Effects of single edits on a nanobody designed against WhiB

The target is the transcriptional regulator WhiB from Actinomycetota. The modelled binding site spans helices and loops, with a cluster of aromatic and aliphatic side chains bordered by acidic and basic ones. The binder is a nanobody (VHH) that meets this surface with both its CDR loops and its framework.

Target sequence, possibly one domain of the protein: MDDWRDHAACRHEDPDLFFPIGTTGPTLVQTEQAKAVCRRCSVQEQCLRWAVDTGQFIGIWGGTSENERRALRRRAG

Starting nanobody sequence: QVQLVESGGGLVQAGGSLRLSCTASGYSVSTFVMAWYRQAPGKERELVAAIARSGRTGYADSVKGRFTISRDNTKNTVSLQMDSLKPEDTAVYYCNANAGHIRDYFGYQFWGQGTQVTVSS

This is the structural model for those sequences.
Amino acid sequence: MDDWRDHAACRHEDPDLFFPIGTTGPTLVQTEQAKAVCRRCSVQEQCLRWAVDTGQFIGIWGGTSENERRALRRRAG
Amino acid sequence: QVQLVESGGGLVQAGGSLRLSCTASGYSVSTFVMAWYRQAPGKERELVAAIARSGRTGYADSVKGRFTISRDNTKNTVSLQMDSLKPEDTAVYYCNANAGHIRDYFGYQFWGQGTQVTVSS
Repeated sequence: MDDWRDHAACRHEDPDLFFPIGTTGPTLVQTEQAKAVCRRCSVQEQCLRWAVDTGQFIGIWGGTSENERRALRRRAG
Repeated sequence: QVQLVESGGGLVQAGGSLRLSCTASGYSVSTFVMAWYRQAPGKERELVAAIARSGRTGYADSVKGRFTISRDNTKNTVSLQMDSLKPEDTAVYYCNANAGHIRDYFGYQFWGQGTQVTVSS
């Protein structure tokens, strides 16, 4: 009955970290910090697949930005 | 179950202002990352403004300085004040709520039905 979400590394971080907002240089730093957490997450691949399949718009999910997921969805469809 | 209802759209002359409101039911808006997106005919839906759970705000470059997103937890609403409107702002505007990493609603997102904003020259 274990849910892969129970193992997600992001659950132990500041929730706002994964929602970089704005166009400044600090937003780019925040984005890379969020992606680094995702890269060490044991369930990164499950999260990414789920985010693409469910159409997540805002936020960093499975180590990907909104634009990266848009590109993945266009390629598949 | 969360429902989002947008209001405040309409027809306005260039240079004018509109205030969009998004009222949530079911859960407090403070539990979500709230955002406004817009979609013009023939274009992809694009982020306009967002307000994080902490209250941090951010804006698309095309609207920065003209639009202001705000949150009123008492009325359970998120608003978008749109000043100095341009014909390029013409679109259907959508309210979005994302639960982020909230345990019971991990990654849930909710959309309103949209409200039309038309800016005439």

All structures and outcomes described here come from computation, not from experiment. Residues are numbered sequentially along each chain rather than by an antibody scheme. Each mutant is made from, and compared with, the running best, which is initially the starting design.

1. Q109->N shortens a CDR3 glutamine that hydrogen-bonds to the backbone of target G55. Predicted binding is about the same, and the edit is not kept. The asparagine only grazes target G55, Q56 and F57, while binder H101 shifts and binder I102 gains contact with target W4 and C10. Gains and losses along the loop may cancel.

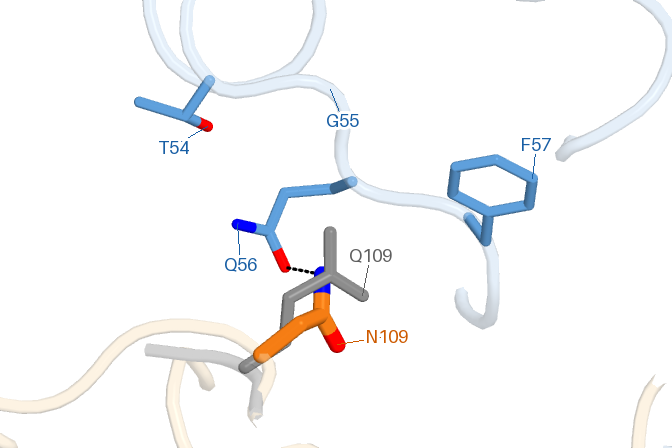
The Q109->N edit, with the old side chain in gray, the new one in orange and target T54, G55, Q56 and F57 in blue. Only one of the repeated predictions is pictured each time, with dashes for its possible hydrogen bonds; the text counts only contacts that most of the models share.

2. Y59->Q replaces a CDR2 tyrosine that has no persistent contact with the target. The mutant scores about level with the running best, so Y59 stays. Glutamine finds no partner either, which probably explains the indifference, although contacts with target D16 and E66 are lost elsewhere.

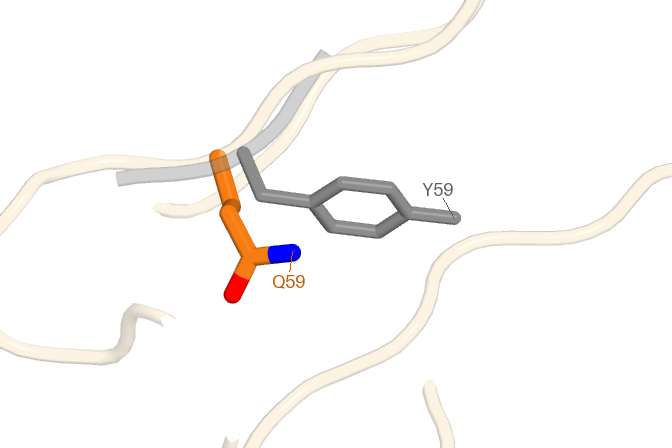
The Y59->Q edit, with no target residue near enough to be drawn.

3. S54->F alters a CDR2 serine that hydrogen-bonds to target D16 through both side chain and backbone. Predicted binding is essentially unchanged, and serine is retained. Phenylalanine keeps the backbone bond and rests against target P15 and D16, so added packing seems merely to offset the lost hydroxyl bond.

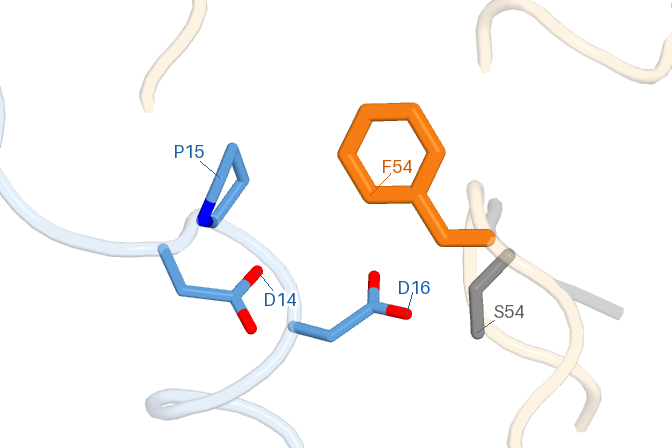
S54->F beside target D14, P15 and D16.

4. F106->W enlarges a CDR3 ring lying among target W4, R5, C10, W50 and W61. The mutant is predicted to bind more tightly and becomes the running best. Tryptophan keeps all these neighbours and also reaches target A8 and R11. The broader indole probably fills this aromatic pocket more completely.

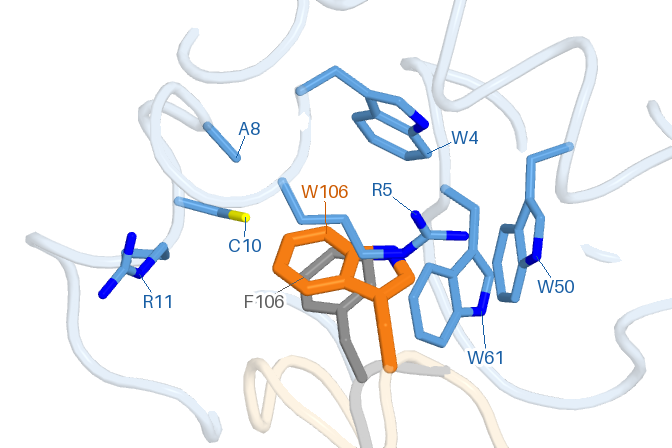
F106->W among target W4, R5, A8, C10, R11, W50 and W61.

5. A50->R puts a long, charged side chain in place of a CDR2 alanine that touches target I21. The edit is expected to hurt and is dropped. Arginine still meets I21, but binder Y37 loses its hydrogen bonds to target I58 and E66, and binder Q109 its bond to target G55. Accommodating arginine on this nonpolar patch may displace the binder.

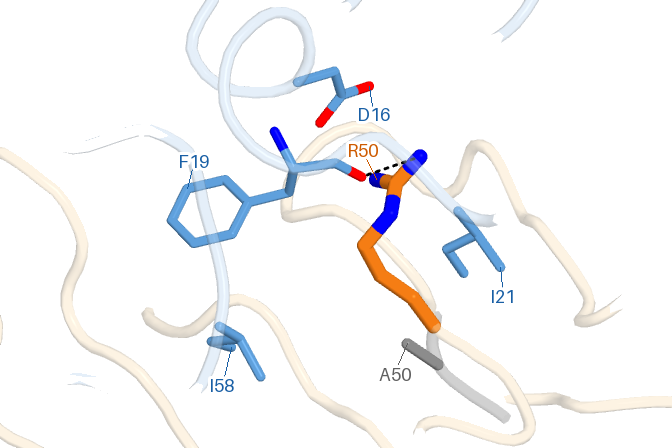
A50->R with target D16, F19, I21 and I58.

6. N98->T changes a CDR3 asparagine that hydrogen-bonds to target Q56 and lies against target I58. Predicted binding is stronger, and T98 is carried forward with W106. Threonine keeps the I58 contact and gives up the hydrogen bond. The contacts alone do not explain the gain, though a less polar side chain may better suit the neighbouring isoleucine.

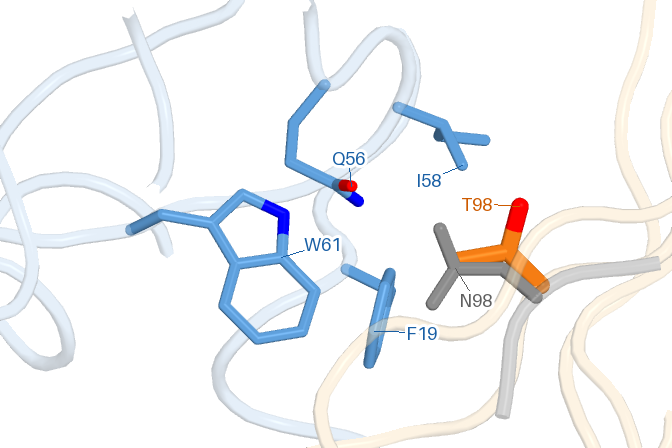
N98->T near target F19, Q56, I58 and W61.

7. G107->R adds a side chain to a CDR3 glycine whose backbone hydrogen-bonds to target Q56. The mutant scores far below the running best and is discarded. The complex cannot be modelled reliably, so its contacts are unknown. The loop may need glycine's small size or backbone freedom here.

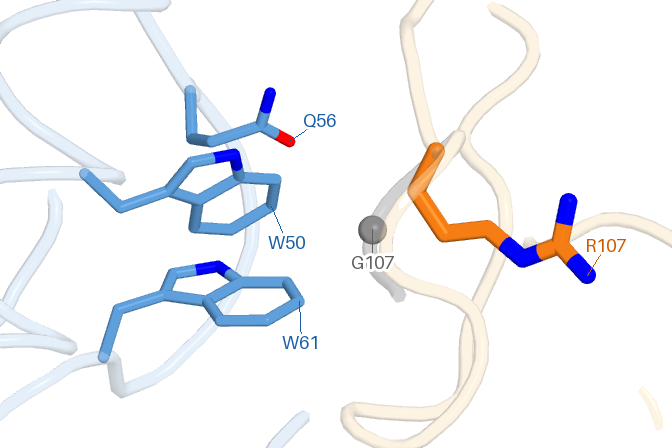
G107->R with target W50, Q56 and W61.

8. G107->N places a neutral amide at the same glycine, the backbone partner of target Q56. It is predicted to weaken binding greatly, and glycine stays. Asparagine makes no lasting target contact, and binder H101 comes away from target C10, F18 and W61. Even a modest, uncharged side chain thus appears to reshape CDR3.

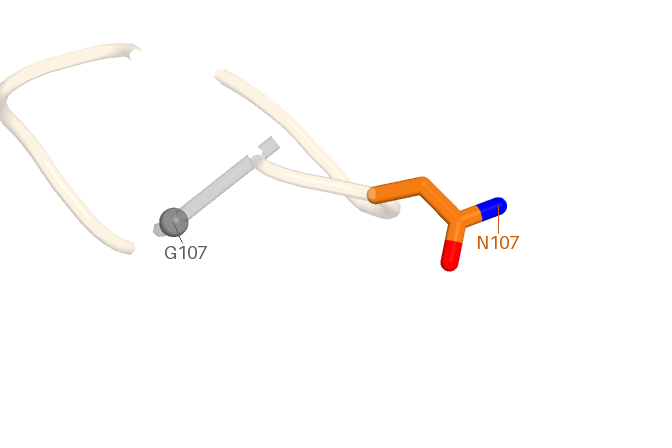
G107->N, with the old binder laid onto the new pose.

9. A52->L extends a CDR2 alanine that only brushes target D16. The edit is predicted to strengthen binding and joins W106 and T98 in the running best. Leucine lies against target D16 and F19, and binder L47 now meets target I21 and I58. Better nonpolar packing probably outweighs the losses, which include the backbone hydrogen bond from binder S54 to target D16.

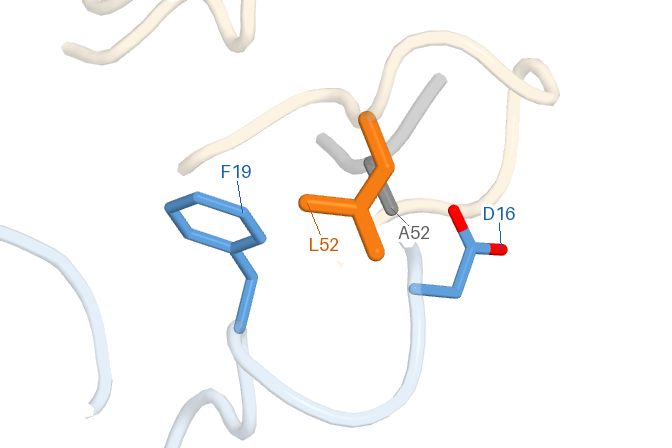
A52->L beside target D16 and F19.

10. V33->K replaces the CDR1 valine that rests on target F19. Predicted binding is much weaker, so valine is kept. No dependable model of the complex emerges. A plausible cause is the cost of burying a long, charged side chain against an aromatic surface.

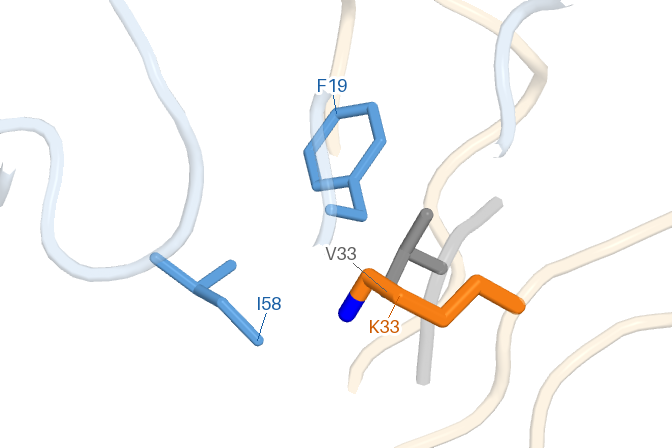
V33->K with target F19 and I58.

11. G58->F introduces a ring at a CDR2 glycine in marginal contact with target I21. The mutant is predicted to bind far more weakly and is set aside. Phenylalanine does pack against I21, but binder L47 loses its contact with target I58. The ring may act as a wedge between surfaces that already fit.

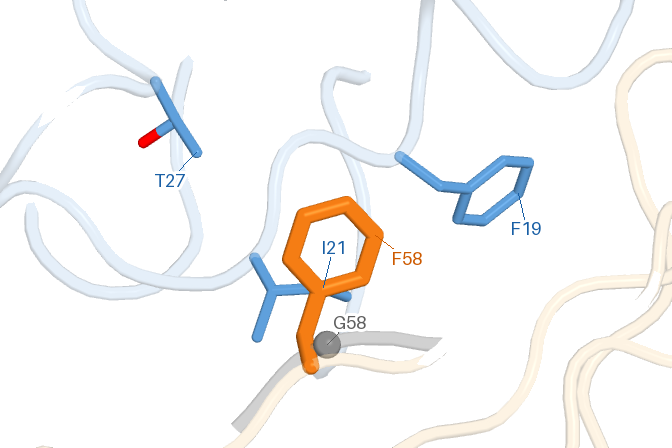
G58->F near target F19, I21 and T27.

12. H101->L exchanges a CDR3 histidine that sits among target C10, F18, F19 and W61 and hydrogen-bonds to the backbone of target I60. The edit is expected to hurt badly and is not kept. Leucine retains most of the packing but loses F19 and the hydrogen bond, and binder R103 loses a salt bridge to target D3. Although largely hydrophobic, this pocket seems to need a polar ring atom to pair with its backbone.

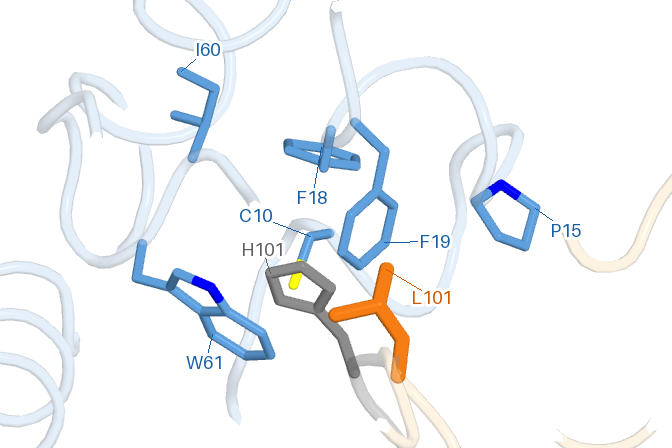
H101->L among target C10, P15, F18, F19, I60 and W61.

13. R103->G removes a CDR3 side chain that, in the running best, lies along target D3, R5 and D6 and forms salt bridges with both aspartates. Predicted binding is far weaker, and arginine remains. Glycine holds no stable contact with the target. The lost charge pairing is the likely cause, perhaps compounded by a more flexible loop.

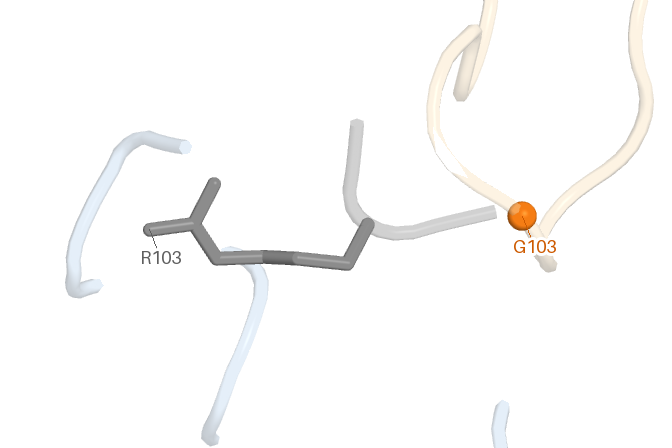
R103->G, with the old binder superimposed on the new pose.

14. A35->R lengthens a CDR1 alanine that lightly touches target I58. This mutant scores far below the running best and is dropped. Its placement on the target is too uncertain to assign contacts. There is probably neither room nor a countercharge for arginine at this spot.

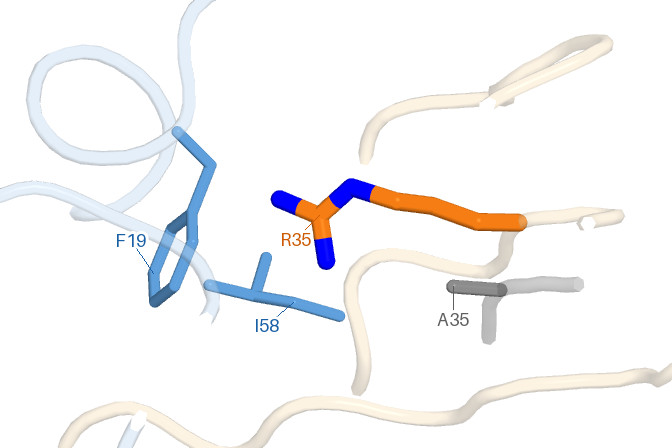
A35->R with target F19 and I58.

15. G58->A adds just a methyl group to the CDR2 glycine that skims target I21. The mutant is predicted to bind more weakly, so glycine stays. Binder A58 and L52 now contact I21, while binder L47 and A50 lose it. Together with the larger penalty for phenylalanine, this suggests that added bulk here disturbs how I21 seats against the nanobody.

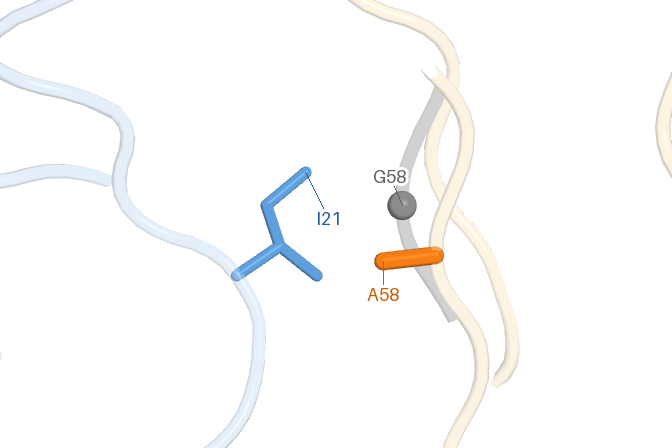
G58->A beside target I21.

16. L52->I moves the branch point of the CDR2 leucine that contacts target D16 and F19. The edit is predicted to weaken binding and is not carried forward. Isoleucine keeps D16 but trades F19 for target I21, and binder L47 separates from target I21 and I58. Since the isomers are alike in size and hydrophobicity, shape is the likely explanation.

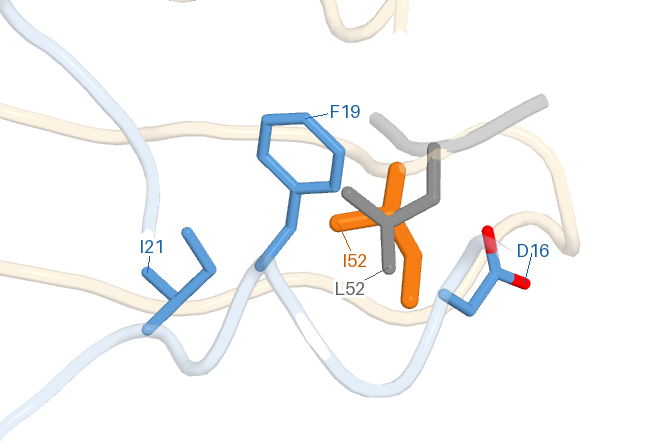
L52->I near target D16, F19 and I21.

17. H101->W puts a larger ring in place of the histidine that bonds to the target I60 backbone and touches target C10, F18, F19 and W61. Predicted binding is much weaker, and histidine is retained. Tryptophan bonds to the C10 backbone instead, leaving W61 and reaching target R11 and P15, while binder R103 loses its packing against target D3, R5 and D6. The indole seems too large to sit as histidine does and, like leucine, unsettles the nearby arginine.

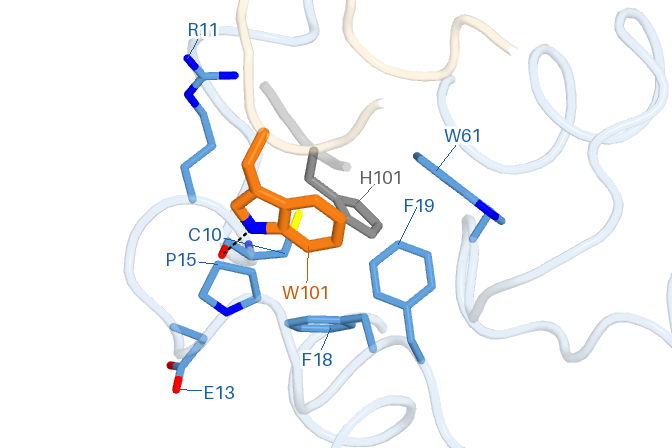
H101->W among target C10, R11, E13, P15, F18, F19 and W61.

18. L52->F substitutes an aromatic ring for the leucine lying against target D16 and F19. The edit is expected to hurt considerably, so leucine stays. Phenylalanine keeps both contacts and adds target I21, but binder Y37 loses its hydrogen bond and packing with target E66. The extra bulk may tilt the framework away, costing more than the local contact gains.

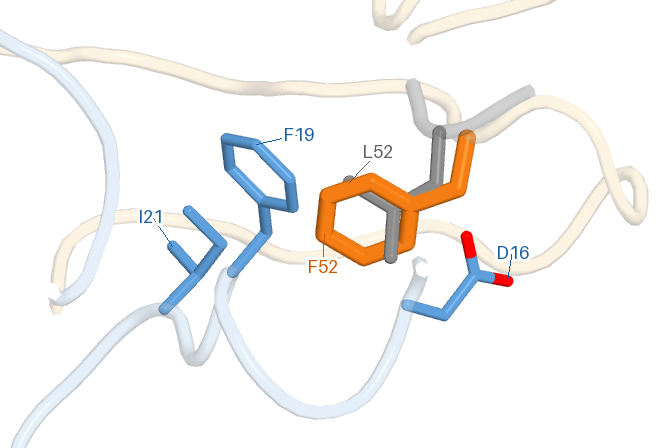
L52->F with target D16, F19 and I21.

19. G107->R again replaces the glycine whose backbone bonds to target Q56, now in a design that carries L52. The mutant is predicted to bind far more weakly and is discarded. Arginine lies against target R5 and W50, bringing like charges together; the Q56 bond is gone, and binder H101 leaves target C10 and F18. Repulsion may contribute, but neutral asparagine also displaces H101, so distortion of the loop is the likelier common cause.

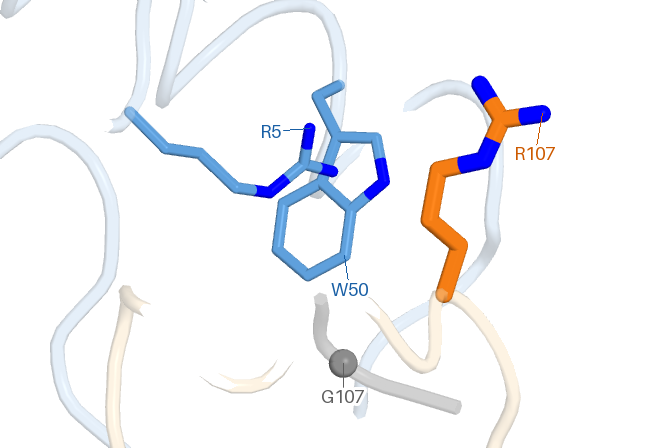
G107->R near target R5 and W50, with the old binder laid onto the new pose.

The best design overall is mutant 9, which carries A52->L/N98->T/F106->W. It is predicted to bind much more tightly than the starting design, and its interface is modelled with moderate confidence.

Final nanobody sequence: QVQLVESGGGLVQAGGSLRLSCTASGYSVSTFVMAWYRQAPGKERELVAAILRSGRTGYADSVKGRFTISRDNTKNTVSLQMDSLKPEDTAVYYCNATAGHIRDYWGYQFWGQGTQVTVSS

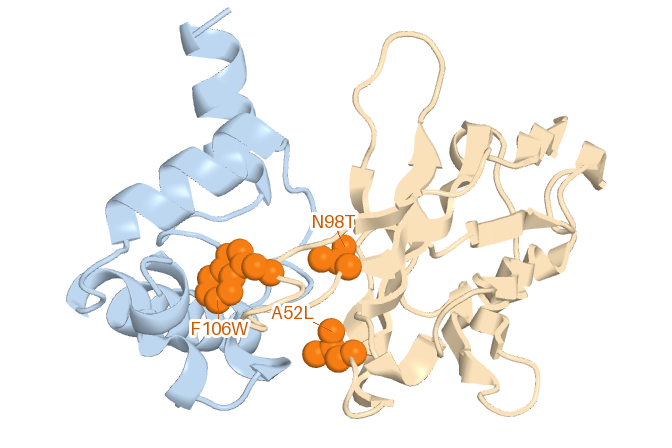
The whole final complex, with the target in pale blue, the binder in pale orange and the side chains that differ from the start as orange spheres.

The predictions favor a binder whose CDR3 fits closely into the target's aromatic cluster. In the binder, this means tryptophan at 106 to fill the pocket lined by target W4, W50 and W61, and histidine at 101 to combine ring packing with a hydrogen bond to the target I60 backbone. They also favor arginine at 103 opposite target D3 and D6, glycine at 107 for the backbone bond to target Q56, and threonine over asparagine at 98.

Over the nonpolar patch of target F19, I21 and I58, the favored binder residues are leucine at 52, valine at 33, alanine at 35 and 50, and glycine at 58. In the model, the framework completes the interface: binder Y37, R45 and W111 surround target F57, and binder E44 pairs with target R70 and R74, although no mutant tests these positions. Binder positions 54, 59 and 109 each tolerate the one substitution tried.

The predictions disfavor long, positively charged side chains against the nonpolar patch, added side chains at binder G58 or G107, isoleucine or phenylalanine in place of binder L52, and the loss of binder H101 or R103. Added bulk is expected to help where it fills available space while leaving the rest of the interface seated.